Mutations in a helical minibinder against a Hyphomicrobiales DUF4242 protein

The surface covered by the binder lay along one helix of the target and the strands beside it. It offered a methionine near the start of the helix, a nonpolar patch extending from helix to strands, and arginines on both elements. The target was a DUF4242 domain-containing protein from a Hyphomicrobiales bacterium, and the sequence used may represent one domain of it.

Target sequence: MTHYYVLRFVQTSDGSLVAAEREEKMSGMAAVRSACAYAAQKGGAIAFSQQGDQPSAGAQPCRIIAGLGLLPKDIEHYLAD

Starting binder, 67 residues: SKKILEKIDMILKEKDKAFDKFEKEVDEEAEKGDEEAVDKLLKKFADFMVKVIAIIDKLKEEYKEEN

Structure prediction before any mutation:
């Protein structure tokens, strides 16, 4: 079963980007819509999917659907275990 | 300036129609188990949404300049 998530990035007072807790969405469409909304608010987000497991469990690799807005350079680190 | 707001409203309505179409197409490919097709459709939807947001942002800026 495929699970869909959005990971939001928020800029701190010193200008660095901090990843928020990933949010599970009911569908890939919902994840993309949510990521677009975060990016429209001058932030950044990644919509992604993962099969079978929770993101924190060291499961199947995440598949990026879209990365939008203000993102760190090495986003794969935020999606890995 | 009223005309700009009407354009924004029309674009949002067209966005909702396109959203329903994308959702139906994604559901059809998912039912077939064609995950590669689902992935491609979701990426197309993301591209569409980015374009819609850009147009809306431009129109909002034009509205501010007139008011």
């Amino acid at each position: 079963m495929t699970h869909y998530y959005v990971l939001r990035f928020v800029q701190t007072s010193d200008g660095s980007l901090v990843a928020a807790e990933r949010e599970e969405k009911m569908s890939g469409m919902a994840a993309v819509r949510s990521a677009c909304a975060y990016a429209a608010q001058k932030g950044g987000a990644i919509a992604f999917s993962q099969q079978g497991d929770q993101p924190s469990a060291g499961a199947q690799p995440c598949r990026i659907i879209a990365g939008l807005g203000l993102l760190p350079k090495d986003i794969e680190h935020y999606l890995a275990d | 300036s009223k005309k700009i707001l009407e354009k924004i409203d029309m674009i949002l309505k067209e966005k909702d129609k396109a959203f329903d179409k994308f959702e139906k197409e994604v559901d059809e490919e998912a039912e077939k188990g064609d995950e590669e097709a689902v992935d491609k459709l979701l990426k197309k939807f993301a591209d569409f949404m980015v374009k819609v947001i850009a147009i809306i942002d431009k129109l909002k800026e034009e509205y501010k300049e007139e008011n």

All structures were computed, and every statement about binding is a prediction from a modeled interface, not a measurement.

Two binder helices formed the starting interface. On the first, Phe19, Phe22 and Val26 gathered around target Met29. On the second, Leu42 and Phe45 met the same methionine, Met49 and Ile53 covered target Cys36, Val50 rested on target Leu68, and Asp39 formed a salt bridge with target Arg63. All mutations were in the binder. Each variant was built from and compared with the current lead, meaning the best design up to that point, initially the starting binder.

The first variant had isoleucine in place of Ala46, which grazed target Val32 and Ala66, and glutamate in place of Ile53, which lay against target Cys36. It was predicted to bind far worse. No reliable bound arrangement emerged. A carboxylate on a nonpolar patch would be costly to strip of water, although the two mutations were not tested singly.

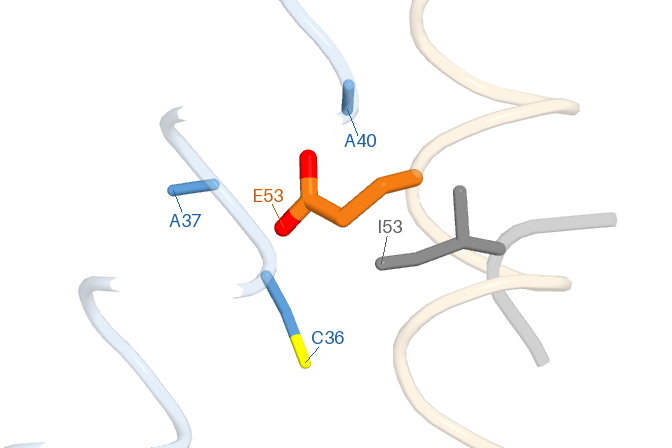
Glutamate in place of Ile53 near target Cys36, Ala37 and Ala40, with the old side chain gray, the new one orange and target residues blue. The close-ups each come from a single predicted structure, whose polar contacts are dashed; a bond that most other predictions lack is treated as absent in the text.

Tryptophan in place of Glu23 altered a residue that only brushed target Met29. The variant was a far poorer predicted binder. Its position on the target was uncertain, perhaps because a large indole ring could not fit beside the side chains already surrounding the methionine.

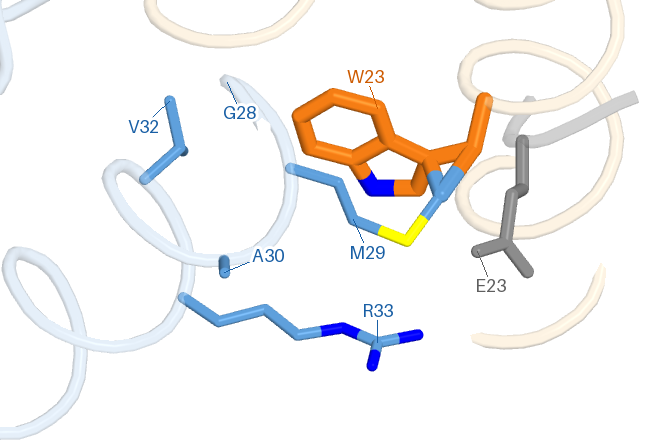
Tryptophan in place of Glu23, with target Gly28, Met29, Ala30, Val32 and Arg33.

The next variant combined tyrosine in place of Phe22, asparagine in place of Glu23 and proline in place of Asp39. Phe22 had pressed on target Met29, Glu23 had skimmed it, and Asp39 had paired with target Arg63. The combination underperformed in silico. Tyr22 and Asn23 made much the same contacts as their predecessors, while Pro39 touched the arginine without a salt bridge. Binder Leu42 lost target Tyr4, and binder Phe45 lost target Arg33. Proline may have disturbed the second helix as well as removing a charge.

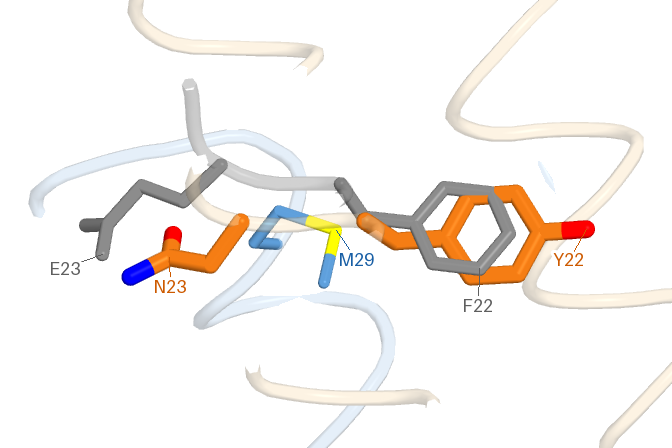
Tyrosine in place of Phe22 and asparagine in place of Glu23, with target Met29.

Isoleucine in place of Phe22, a partner of target Met29, was tried with valine in place of Lys43, which lightly touched target Ile64 and Ile65. This variant was predicted to bind worse. Ile22 scarcely reached the methionine, and Val43 grazed only target Ile65. Binder Glu23 gained a salt bridge to target Arg33, and binder Ala46 and Ile53 settled on target Ala66 and Leu68, respectively. However, binder Leu42 and Phe45 again lost target Tyr4 and Arg33. The gains apparently did not offset these losses and the thinner cover over the methionine.

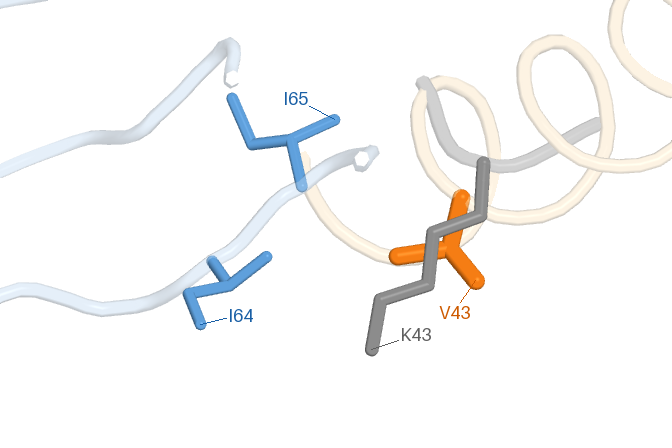
Valine in place of Lys43, with target Ile64 and Ile65.

Proline in place of Val26 changed another residue resting on target Met29. It underperformed by a wide margin in silico, and the complex could not be modeled with confidence. Proline lacks the backbone amide hydrogen used in helical hydrogen bonds, so it probably distorted the first helix at the interface.

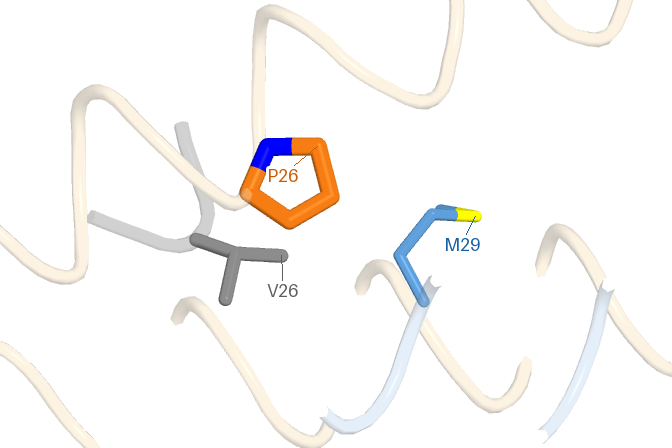
Proline in place of Val26, with target Met29.

Threonine in place of Glu23, at the fringe of target Met29, accompanied glutamate in place of Leu42, which contacted target Tyr4, Gly28, Met29 and Ile65. The result was a poorer predicted binder. Thr23 remained peripheral, and Glu42 kept only target Gly28 and Met29, although binder Asp16 gained a salt bridge to target Arg33. A charge at position 42 was probably ill suited to its largely nonpolar surroundings.

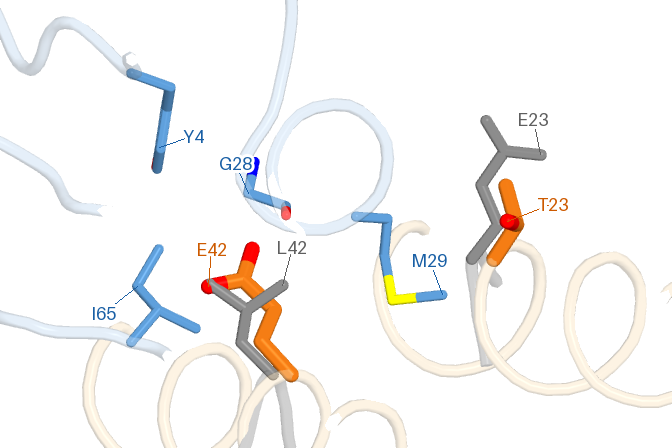
Glutamate in place of Leu42 and threonine in place of Glu23, with target Tyr4, Gly28, Met29 and Ile65.

Another variant carried aspartate in place of Glu35, phenylalanine in place of Val38 and leucine in place of Phe45. Glu35 had glancing contact with target Thr2 and Gln51, as did Val38 with target Tyr4, whereas Phe45 lay across target Met29, Val32 and Arg33. Predicted binding was far worse. With no dependable complex to inspect, loss of the ring at position 45 and crowding at position 38 both remained plausible causes.

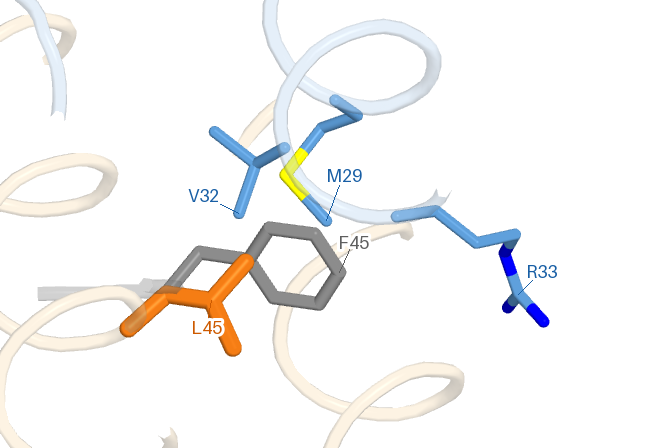
Leucine in place of Phe45, with target Met29, Val32 and Arg33.

Tyrosine in place of Leu42 was paired with leucine in place of Val52. Leu42 had touched target Tyr4, Gly28, Met29 and Ile65, while Val52 had no consistent partner on the target. The pair underperformed in silico. Tyr42 retained all of those contacts except target Tyr4, and Leu52 stayed off the interface. Binder Ile53 gained target Ala40 as binder Val50 lost target Leu68. These exchanges did not reveal which mutation was responsible.

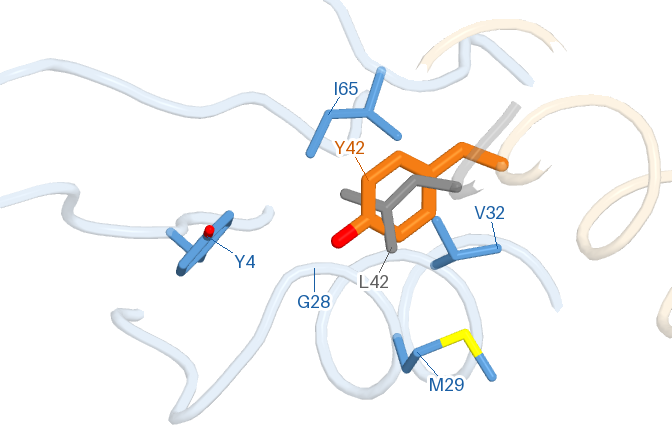
Tyrosine in place of Leu42, with target Tyr4, Gly28, Met29, Val32 and Ile65.

Lysine in place of Glu23, which skimmed target Met29, came with methionine in place of Phe45, which spanned target Met29, Val32 and Arg33. This was a far poorer predicted binder, with no well-defined placement on the target. Reversing the charge at position 23 may have introduced repulsion from target Arg33, on top of the loss of an aromatic ring.

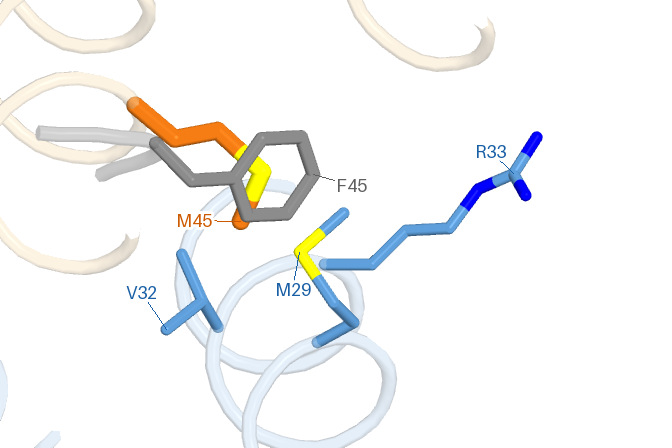
Methionine in place of Phe45, with target Met29, Val32 and Arg33.

Methionine in place of Phe45 was then tested alone, replacing the same ring over target Met29, Val32 and Arg33. The variant was predicted to bind worse. Met45 held target Met29 and Val32 but not Arg33. Binder Phe22 and Leu42 lost their packing against target Met29 and Tyr4, respectively, and binder Ile53 moved from target Cys36 to Ala39. The rigid ring thus seemed to organize its neighbors' contacts too. The milder setback also implied that Lys23 had added to the damage in the preceding variant.

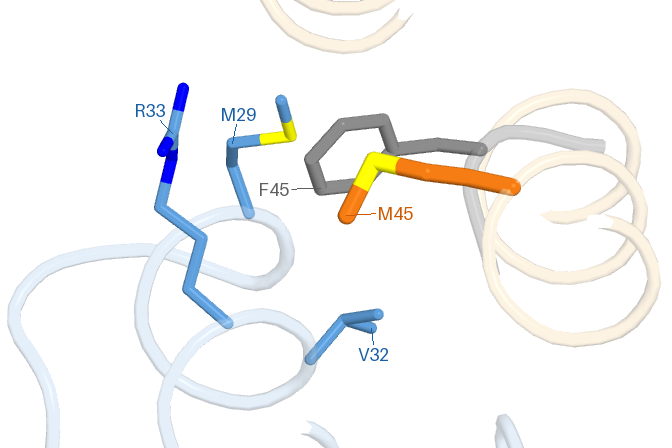
Methionine in place of Phe45, shown beside target Met29, Val32 and Arg33.

Next came aspartate in place of Glu35, phenylalanine in place of Leu42 and threonine in place of Met49. Glu35 had brushed target Thr2 and Gln51, Leu42 had sat among target Tyr4, Gly28, Met29 and Ile65, and Met49 had covered target Cys36. The variant underperformed severely in silico, leaving no trustworthy model of the complex. The short, polar threonine may have uncovered the cysteine, but its effect could not be separated from the others.

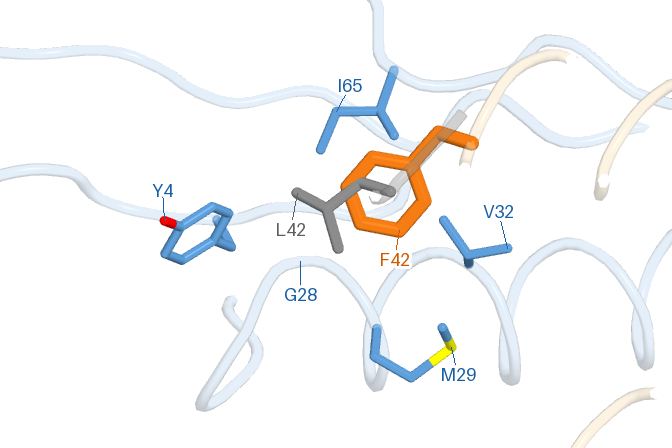
Phenylalanine in place of Leu42, with target Tyr4, Gly28, Met29, Val32 and Ile65.

Isoleucine was introduced in place of both Val26 and Phe45, which shared target Met29, with Phe45 also reaching target Val32 and Arg33. This gave a poorer predicted binder. Ile26 only grazed the methionine, Ile45 packed against it alone, and binder Phe22 lost its hold on it. Binder Leu42 also lost target Tyr4, while binder Glu23 gained a salt bridge to target Arg33. Hydrophobicity appeared insufficient here without a matching shape.

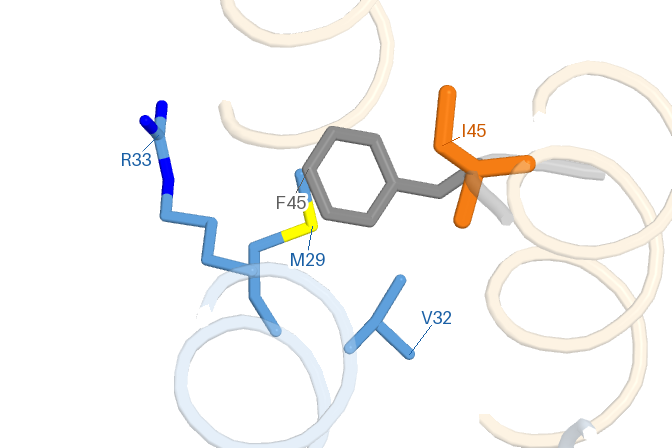
Isoleucine in place of Phe45, with target Met29, Val32 and Arg33.

Arginine in place of Leu42 was combined with proline in place of Phe45. Both original residues had touched target Met29, with Leu42 extending to target Tyr4, Gly28 and Ile65, and Phe45 to target Val32 and Arg33. The variant was predicted to bind far worse and could not be placed reliably. A charge in nonpolar surroundings and a proline within the helix were both likely liabilities.

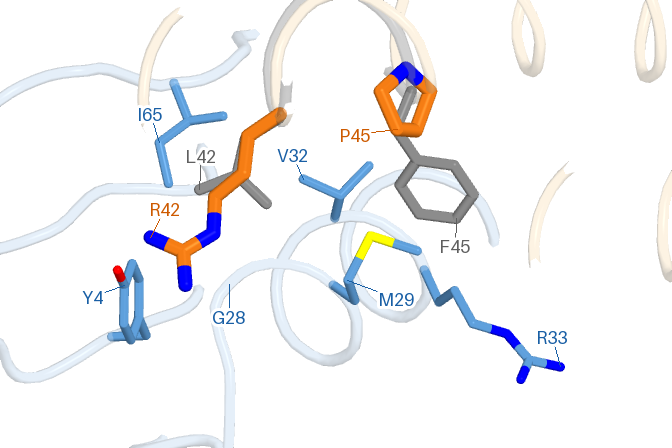
Arginine in place of Leu42 and proline in place of Phe45, overlaid on the earlier design's pose, with target Tyr4, Gly28, Met29, Val32, Arg33 and Ile65.

A further variant had serine in place of Glu23, tyrosine in place of Leu42 and lysine in place of Ala54. Glu23 had skimmed target Met29, Leu42 had contacted target Tyr4, Gly28, Met29 and Ile65, and Ala54 had no regular target partner. It outperformed in silico and became the current lead. Ser23 stayed peripheral, Lys54 remained off the interface, and Tyr42 lay against target Gly28, Met29 and Ile65. As in the earlier Tyr42 variant, binder Ile53 gained target Ala40 and binder Val50 lost target Leu68, but now binder Phe19 also reached target Ala30. The small serine may have let the first helix settle closer, although no single mutation could be credited.

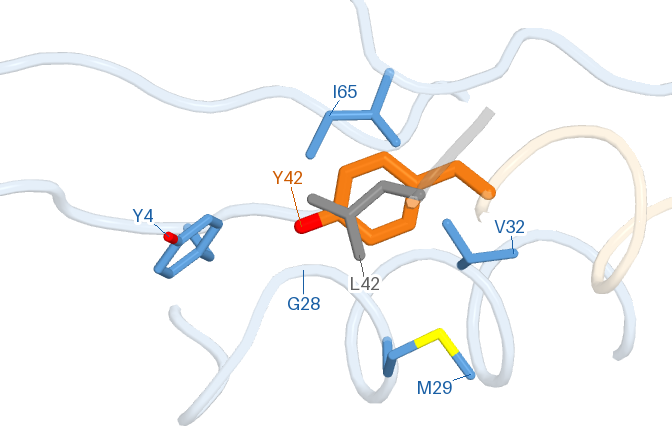
Tyrosine in place of Leu42, shown beside target Tyr4, Gly28, Met29, Val32 and Ile65.

Glutamine in place of Glu35 changed a residue that, in the current lead, formed a salt bridge with target Arg63. This was a better predicted binder, and the mutation was carried forward. Gln35 rested against the same arginine without an ion pair. The contacts alone did not explain the gain, though a neutral amide may cost less to shield from water than a carboxylate.

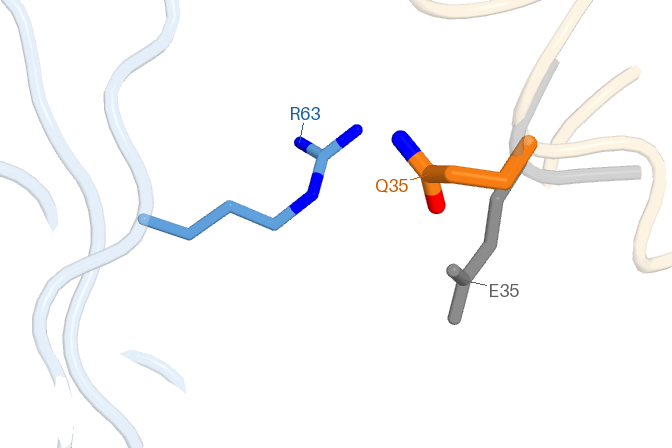
Glutamine in place of Glu35, with target Arg63.

Isoleucine was then put in place of both Lys15, which had no persistent target contact, and Ala46, which now lightly touched target Val32, Cys36 and Leu68. Predicted to bind better, this variant became the current lead. Ile46 packed against target Val32 and Cys36, Ile15 brushed target Arg33, and binder Asp16 gained a salt bridge to that arginine. Fuller coverage of the nonpolar patch and the new ion pair may both have contributed. Because Ile46 was accommodated here, Glu53 seemed the likelier cause of the first variant's decline, although the backgrounds differed.

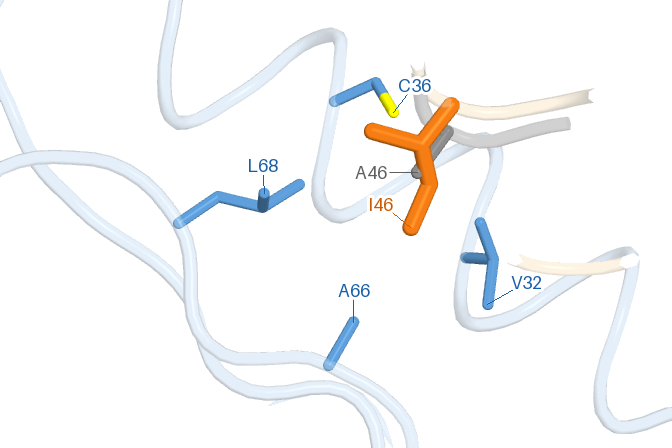
Isoleucine in place of Ala46, with target Val32, Cys36, Ala66 and Leu68.

Phenylalanine in place of Tyr42 was tried with valine in place of Phe45. Tyr42 had by then covered target Gly28, Met29, Val32 and Ile65, while Phe45 still spanned target Met29, Val32 and Arg33. The result was a far poorer predicted binder with an unresolved binding mode. Every earlier variant lacking Phe45 had also lost ground, making the small valine a likely cause, though the tyrosine hydroxyl may have mattered too.

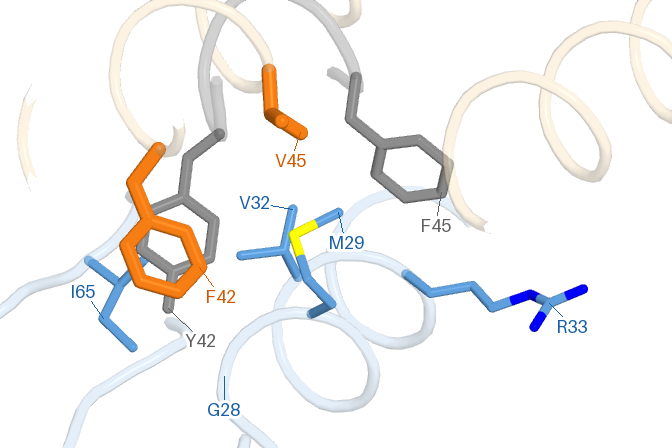
Phenylalanine in place of Tyr42 and valine in place of Phe45, with target Gly28, Met29, Val32, Arg33 and Ile65.

Tryptophan in place of Ile15 and leucine in place of Ser23 changed residues that grazed target Arg33 and Met29, respectively. The pair greatly underperformed in silico, and no credible complex was obtained. Added bulk at the rim may have kept the first helix from seating, consistent with the earlier result for tryptophan at position 23.

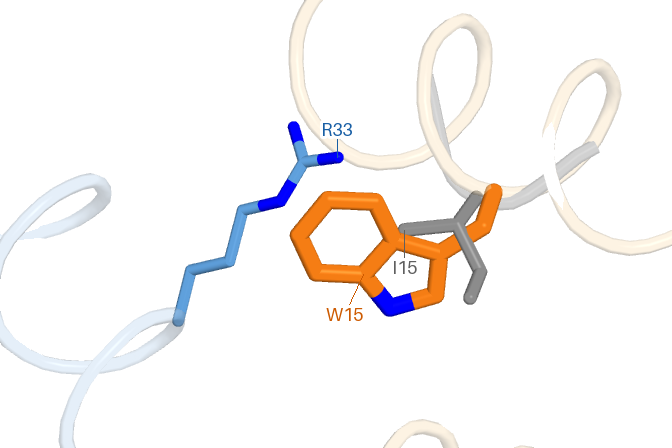
Tryptophan in place of Ile15, overlaid on the earlier design's pose, with target Arg33.

The best design overall carried Ile15, Ser23, Gln35, Tyr42, Ile46 and Lys54. It was a far better predicted binder than the starting design, and its interface was modeled with confidence.

Final binder: SKKILEKIDMILKEIDKAFDKFSKEVDEEAEKGDQEAVDKLYKKFIDFMVKVIKIIDKLKEEYKEEN

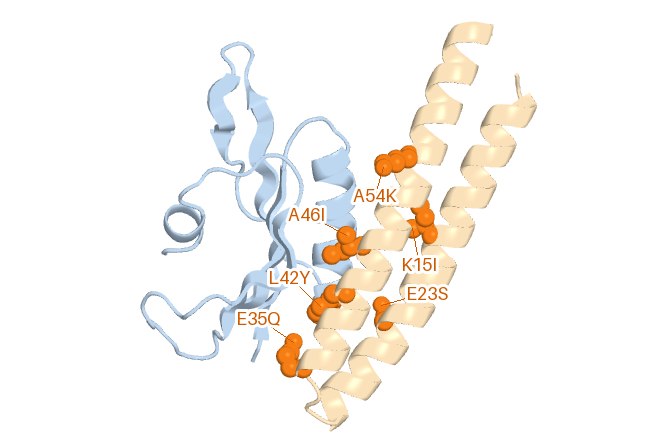
The whole final complex, with the target pale blue, the binder pale orange and side chains that differ from the start as orange spheres.

The predictions favored a nonpolar enclosure around target Met29, built from binder Phe19, Phe22, Val26, Tyr42 and Phe45. The ring at position 45 had the most consistent support, whereas tyrosine at 42 was favored in only one of the two combinations that introduced it. Further along, the models favored hydrophobic Ile46, Met49 and Ile53 over the patch formed by target Val32, Cys36 and Ala40. At the edges, the preferred design set acidic Asp16 against target Arg33 and neutral Gln35 against target Arg63, with a small serine at position 23. The predictions argued against replacing Phe45, against proline in the interface helices and, mostly on the evidence of combined mutations, against charge at positions 42 or 53 and bulky or positive side chains at position 23.